Q: What are the two sequences?

A: The target is a DUF3143 domain-containing protein from an unclassified Geminocystis: MPKLNPNSPLYNFPLPEIENWLKQMGCEQNPQQLNCWYIKKLEWEAEITLEIEDLNVNYLNAGADGSDIKRVFRYSLSRRDIEDAVFSGP

The starting binder is a nanobody, numbered sequentially along its chain: QVQLVESGGGLVQAGDSLRLSCAASGRTDSLLEMGWFRQAPGKERERVASINLVLEKPDYADSVKGRFTISRDNAKRTLYLQMNTLKPEDTAVYYCAAVTFSFTLYWGQGTQVTVSS

Structure prediction before any mutation:
């Protein structure tokens, strides 16, 4: 069977496919809060939360003053667009 | 554990090209991202280029876009930085870096690149 096109809206992906996608990108699921995910890269780290209507990203200590930078992505966006936006960093 | 060893630095003239190599050994199947950083005397370390090893997708600092190319030899576990059209402001110690899926960071010893005008 053909797989979903990465250009399809994220809401078309079943949750297990979204979770596998996050794992493949290097994210680790929080075992105490299953909709929360974490990733650390060479220059940035982020918490990703799968909310009911959107994907929330909190880039930790990414602001010039050491504050967090928060971004929100609607599930109507494609997996590819969210992937490019999120994993390029703050 | 991962070990990173840089090589290929040297003294060159402005406009020259140079290729840096970073040999990775150990548990390299656990690497999430690799990259090149540089530090000039009296300045903070800055990212030059990085590559997402999952998507094989490079990213570059604005100051080196179009001149530098990051690449990886999957068979040899080596990361490369091709540096073209070198400028005196590229003078720095260049470091190879990696982060694992368990979020451990590894750094190489550094290799000096000096670009004379």
């Amino acid at each position: 069977m053909p797989k979903l096109n990465p250009n399809s809206p994220l809401y078309n992906f079943p949750l297990p496919e979204i979770e596998n996608w996050l794992k493949q990108m290097g994210c680790e699921q929080n075992p105490q809060q299953l909709n929360c995910w974490y990733i650390k890269k060479l220059e940035w780290e982020a918490e990703i939360t799968l909310e009911i209507e959107d994907l929330n990203v909190n880039y930790l200590n990414a602001g010039a003053d050491g504050s967090d930078i928060k971004r929100v992505f609607r599930y109507s966006l494609s997996r590819r667009d969210i992937e490019d936006a999120v994993f390029s960093g703050p | 554990q991962v070990q990173l060893v840089e090589s290929g630095g040297g003294l060159v003239q402005a406009g020259d090209s140079l290729r840096l190599s970073c040999a990775a050994s150990g548990r390299t199947d656990s690497l999430l991202e690799m990259g090149w950083f540089r530090q000039a005397p009296g300045k903070e370390r800055e990212r030059v280029a990085s590559i997402n090893l999952v998507l094989e997708k490079p990213d570059y600092a604005d100051s080196v876009k179009g001149r530098f190319t990051i690449s990886r030899d999957n068979a040899k576990r080596t990361l490369y930085l091709q540096m073209n059209t070198l400028k005196p402001e590229d003078t720095a110690v260049y470091y190879c870096a990696a982060v694992t899926f368990s979020f451990t960071l590894y750094w190489g010893q550094g290799t000096q690149v000096t670009v004379s005008s």

Q: Where do they meet?

A: The site takes in the target's helical Q24, M25, E83 and D84, a strand carrying Y38, I39 and K40, and loop residues G26, E28, K41, L42 and E43. All three binder CDRs touch it, along with framework residues F37 and R47. Every structure and binding change here is computed by prediction, and none is measured.

Q: I'm planning to introduce L55R in the binder's CDR2. What happens to binding?

A: Predicted binding decreases sharply. L55 packs against the target's M25 and E83, whereas the arginine variant cannot be placed with confidence. A positive charge near an acidic residue looks reasonable, so the contacts leave this loss unexplained.

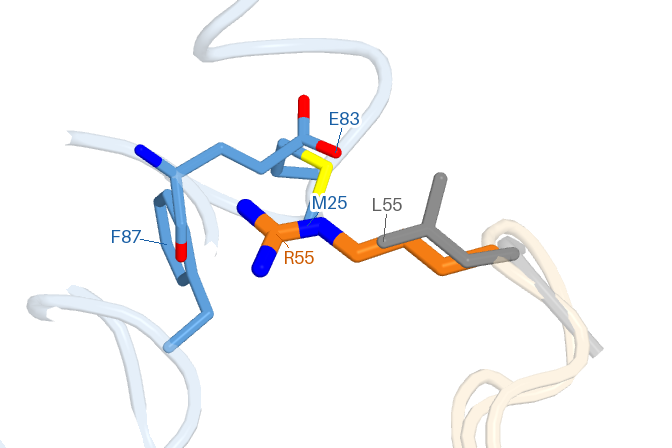
L55R overlaid on the earlier pose near target M25, E83 and F87, with the old side chain gray, the new one orange and target residues blue. In every panel, a dashed line is a polar contact in that particular model; some don't hold up in repeat predictions, and the text doesn't count them.

Q: Does V54G, next door, improve binding to the target?

A: No, it is predicted to make binding worse. V54 rests on the target's Q24 and M25, while glycine keeps no steady contact. Removing the side chain probably gives up useful nonpolar packing and may loosen CDR2.

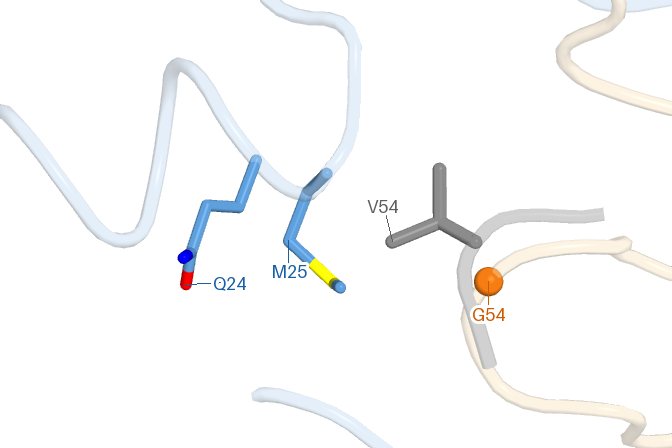
V54G beside target Q24 and M25.

Q: If F103Y were made in CDR3, would you call the result a stronger or weaker binder?

A: Much weaker, by prediction. F103 lies against the target's E28, Y38, I39 and K40, and with tyrosine no reliable pose emerges. Only a hydroxyl is added, which suggests little room at the ring's tip.

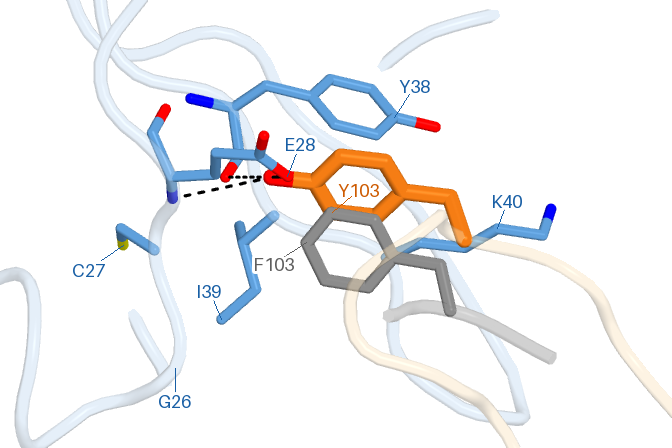
F103Y among target G26, E28, Y38, I39 and K40.

Q: State how L105T, also in CDR3, alters the interaction with the target.

A: The predicted interaction is greatly enhanced. L105 packs on the target's K40, while threonine only grazes K40 and L42. Lighter contact hardly explains such a gain, though a smaller, more polar residue may let CDR3 settle better. This variant becomes the best design so far.

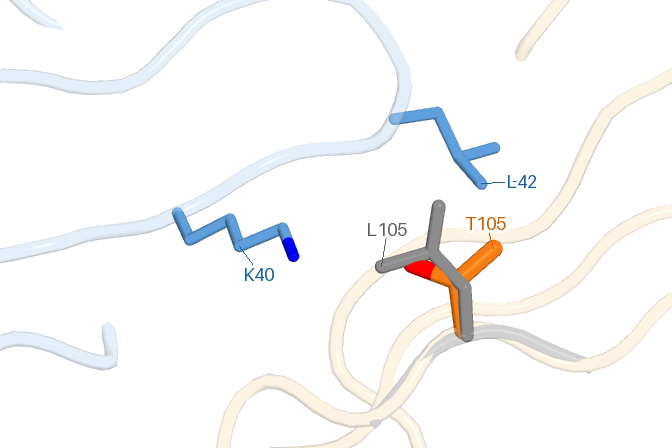
L105T near target K40 and L42.

Q: With T105 in place, does F103D cost us anything?

A: Yes, much of the predicted binding is lost, and the pose becomes uncertain. Aspartate has no ring to lay against the target's Y38, I39 and K40, and its charge may be unwelcome near E28.

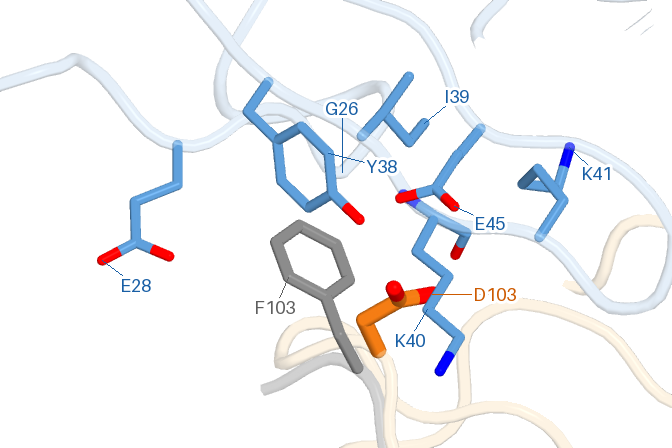
F103D overlaid on the earlier pose near target E28, Y38, I39 and K40.

Q: Categorise E33Y in CDR1 together with F101Q in CDR3: affinity-enhancing, affinity-reducing or affinity-neutral.

A: Strongly affinity-reducing, as modelled. E33 packs on the target's K41 and L42 and hydrogen-bonds to the L42 backbone, while F101 covers G26. The double variant has no dependable pose, and this result cannot divide the blame between the swaps.

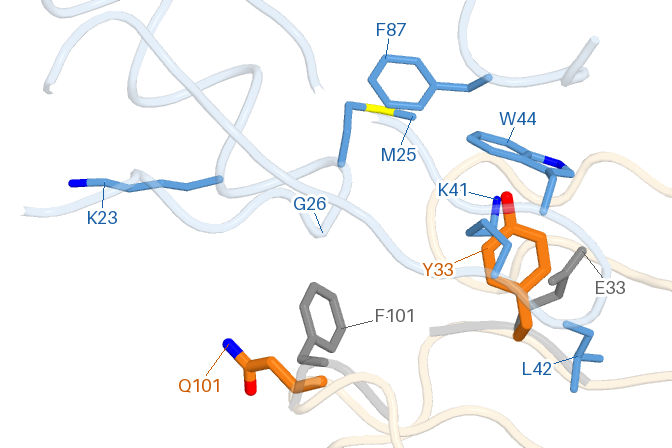
E33Y and F101Q overlaid on the earlier pose near target G26, K41 and L42.

Q: Suppose I introduce F103W. What happens to binding?

A: Predicted binding drops steeply. Phenylalanine's fit against the target's E28 and the Y38 to K40 strand gives way to an uncertain pose. Tryptophan is aromatic but bulkier, which, alongside tyrosine, suggests a size limit here.

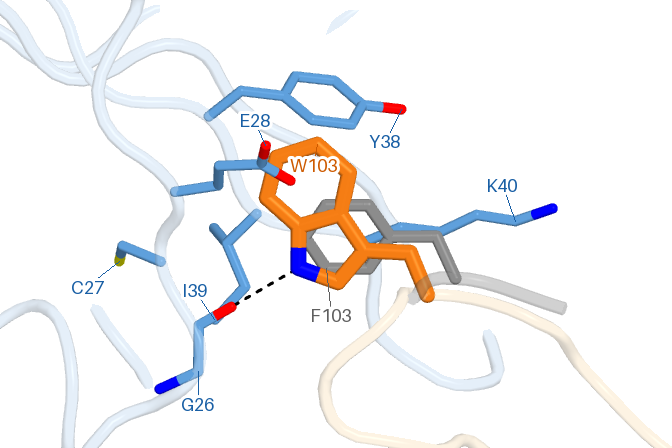
F103W among target G26, E28, Y38, I39 and K40.

Q: Does F101Y improve binding?

A: No, it is predicted to be roughly neutral. Tyrosine keeps phenylalanine's packing on the target's G26 and adds a hydrogen bond to the Q24 backbone. That bond may merely replace one with water. The best design so far keeps F101.

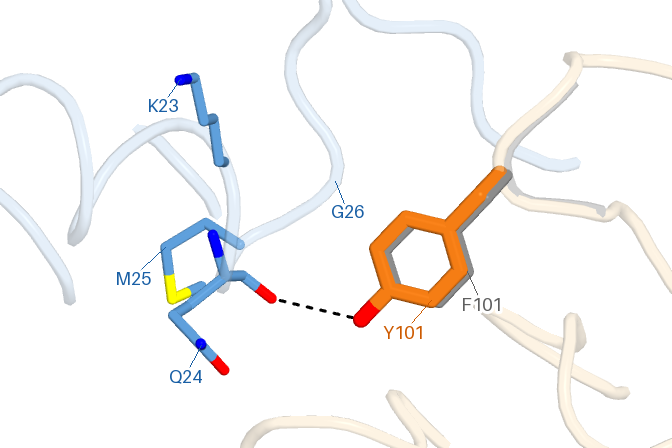
F101Y beside target K23, Q24, M25 and G26.

Q: Would F103H give a stronger or weaker binder?

A: Stronger, according to the prediction. Histidine retains the packing on the target's Y38, I39 and K40, gives up the contact with E28 and hydrogen-bonds to the G26 backbone. Its compact ring seems to respect the size limit while putting a polar atom within reach of a partner. H103 joins T105 in the best design so far.

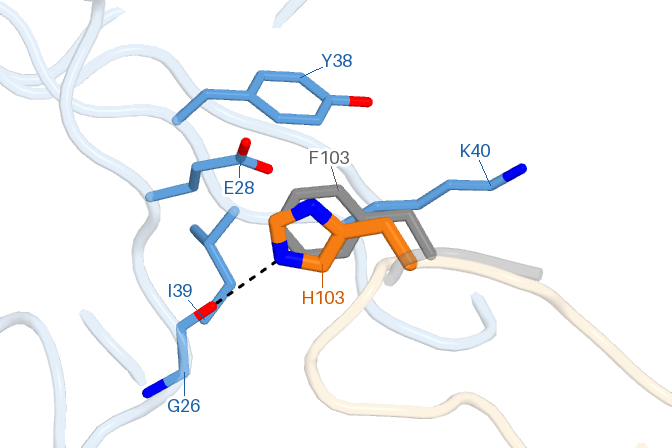
F103H among target G26, E28, Y38, I39 and K40.

Q: How do L32F in CDR1 and N52R in CDR2 together alter the interaction?

A: The modelled interaction is greatly diminished. L32 nestles against the target's G26, I39 and K41, and N52 brushes M25 and K41. After both swaps, no trustworthy pose remains. Phenylalanine might crowd its neighbours, or arginine might repel K41, but neither swap is seen alone.

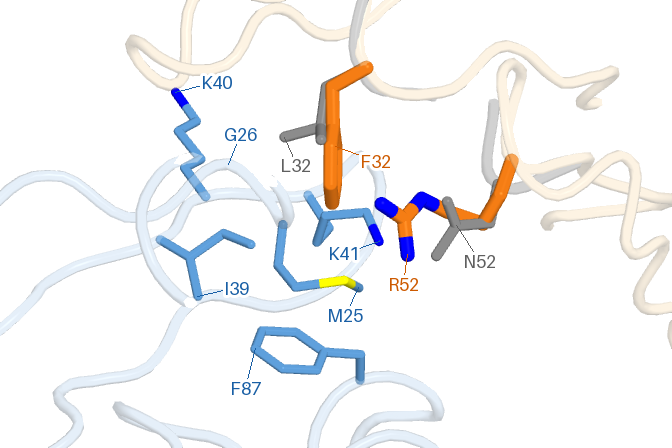
L32F and N52R overlaid on the earlier pose near target M25, G26, I39 and K41.

Q: Does V99L in CDR3 cost us anything?

A: Yes, predicted binding falls. V99 packs on the target's K41 and L42, and leucine reaches K40 as well. However, the binder's L32 loses its packing on I39 and K41. The longer side chain apparently gains its contact at another residue's expense.

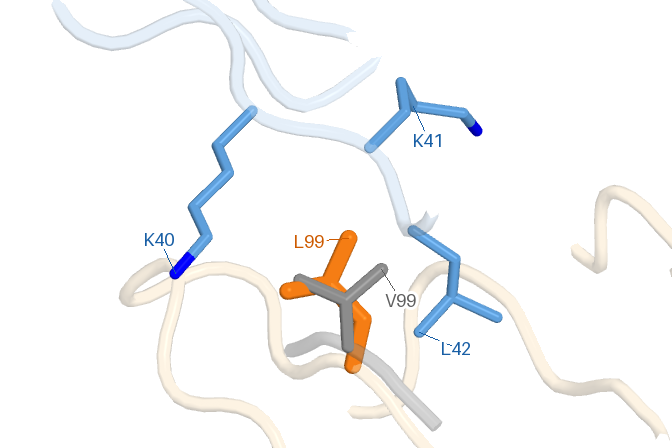
V99L against target K40, K41 and L42.

Q: How would you categorise E33L?

A: Markedly affinity-reducing in the prediction, with no confident placement on the target. Leucine could in principle pack on the target's K41 and L42 as glutamate does, but its side chain cannot hydrogen-bond to the L42 backbone. That bond may be an anchor.

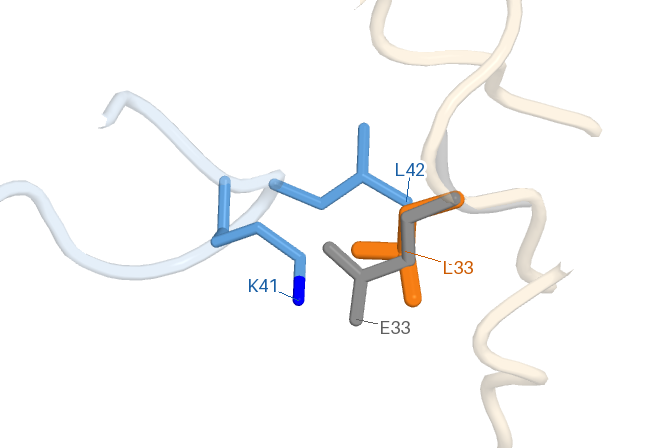
E33L overlaid on the earlier pose near target K41 and L42.

Q: I'm planning to introduce E33H. What happens to binding?

A: It is expected to decrease sharply, and the pose is again unreliable. Histidine can form hydrogen bonds, but it probably cannot reproduce glutamate's geometry at the target's L42 backbone, and it lacks the negative charge near K41.

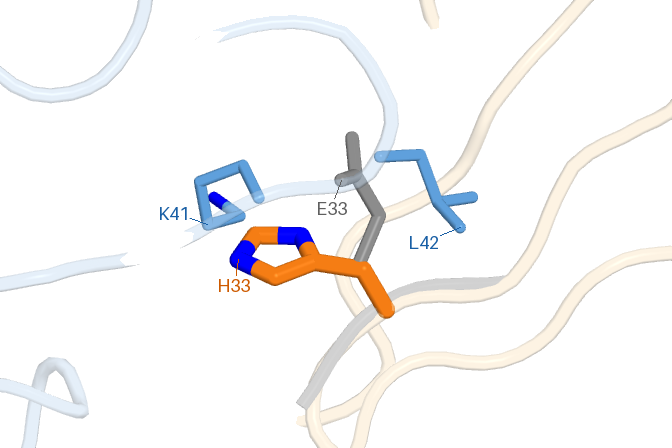
E33H overlaid on the earlier pose near target K41 and L42.

Q: Does F101L improve binding?

A: No, the prediction is worse. Leucine packs on the target's G26 just as phenylalanine does, so the contacts do not explain the drop. Its branched shape may sit less comfortably there.

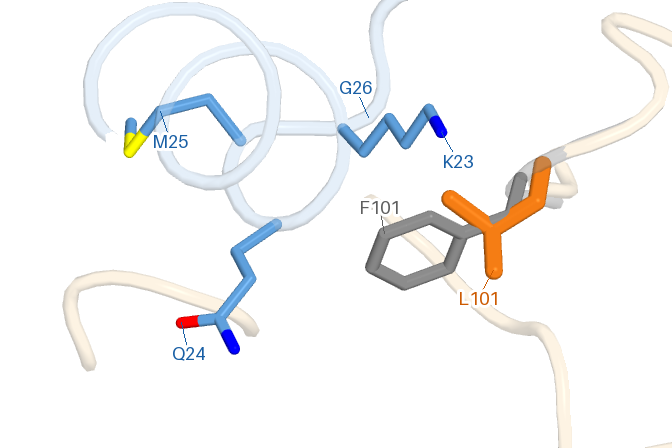
F101L beside target K23, Q24, M25 and G26.

Q: If E33M were made, would the binder be stronger or weaker?

A: Far weaker, as predicted, with no settled pose. Methionine offers a flexible chain roughly like glutamate's, but no carboxylate. Taken with the other swaps here, this suggests that the target's K41 and L42 need glutamate's charge and hydrogen bonding as well as its packing.

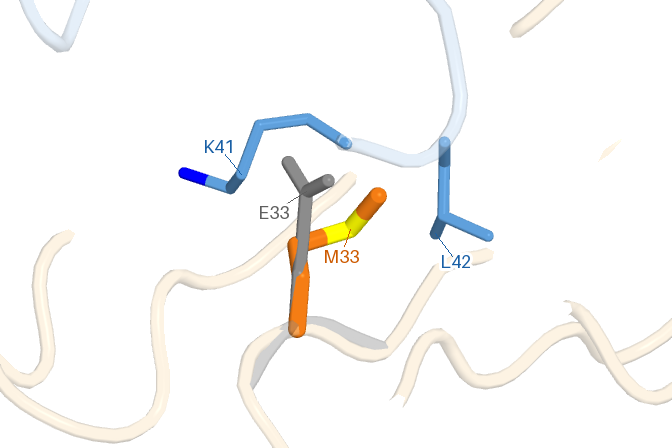
E33M overlaid on the earlier pose near target K41 and L42.

Q: State how N52D combined with L55R alters the interaction.

A: The predicted interaction is enhanced. Where N52 only skims the target's M25 and K41, D52 forms a salt bridge with K41. Where L55 packs on M25 and E83, R55 packs on M25 and F87, forms a salt bridge with D84, and hydrogen-bonds to S88 and the F87 backbone. Each new charge meets an opposite one, which plausibly explains the gain. Both swaps enter the best design so far.

L55R alone fares badly in the starting design, but this variant also carries D52, H103 and T105. Arginine's effect therefore seems to depend on context, and neither new swap can take sole credit.

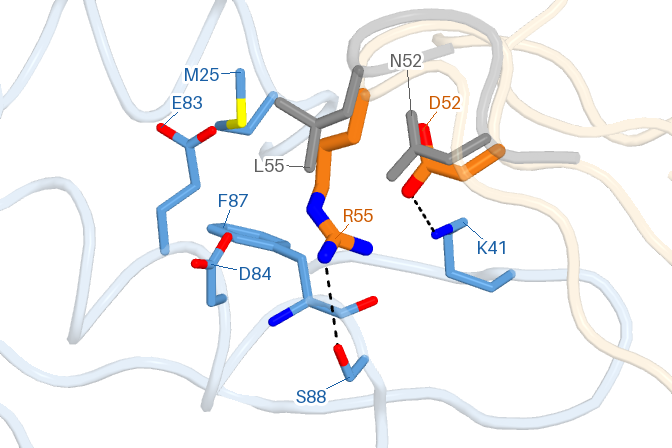
N52D and L55R near target M25, K41, D84, F87 and S88.

Q: Does F101S cost us anything?

A: No real cost; predicted binding holds. Serine makes only faint contact with the target's G26, so phenylalanine's packing there appears dispensable, although leucine's result shows that not every replacement is tolerated. F101 stays.

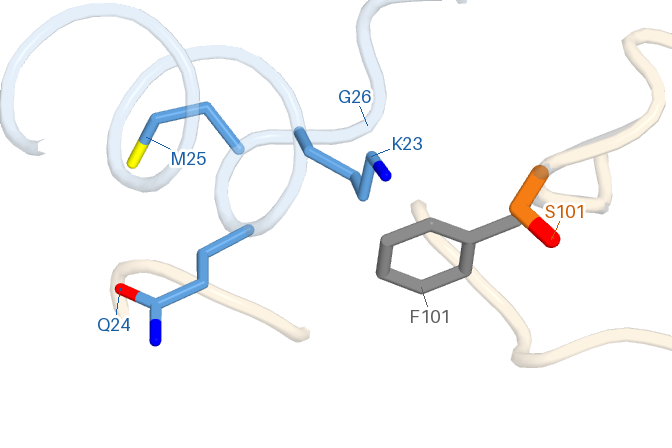
F101S beside target K23, Q24, M25 and G26.

Q: Which design is best overall?

A: The one carrying N52D, L55R, F103H and L105T. Its modelled interface is confident, and it is predicted to bind far better than the start: QVQLVESGGGLVQAGDSLRLSCAASGRTDSLLEMGWFRQAPGKERERVASIDLVREKPDYADSVKGRFTISRDNAKRTLYLQMNTLKPEDTAVYYCAAVTFSHTTYWGQGTQVTVSS

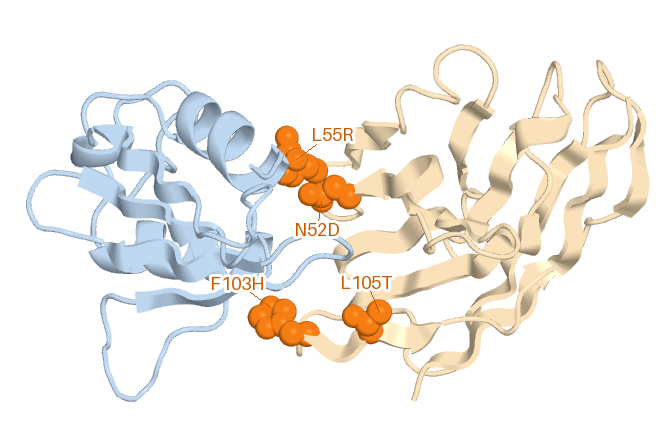
The whole final complex, with the target pale blue, the binder pale orange and the side chains that differ from the start as orange spheres.

Q: What does this target want from a binder?

A: The predictions favor a close fit around the target's K41 and L42, with binder E33 bonding to the backbone and L32 and V99 packing alongside. Framework F37 and R47 support this at L42 and E43, though neither is varied. At binder position 103, the preference is for histidine's compact ring, lying on the target's strand and bonding to G26.

In CDR2, the predictions favor keeping V54 against the target's M25 and adding D52 and R55 together, facing K41 and D84, in a binder that already has H103 and T105. Threonine is much preferred to leucine at 105, while 101 accepts phenylalanine, tyrosine or serine.

They argue against replacing E33, putting larger rings or aspartate at 103, using glycine at 54 or leucine at 99 or 101, and combining L32F with N52R. An added contact seems worthwhile only when the rest of the interface stays in place.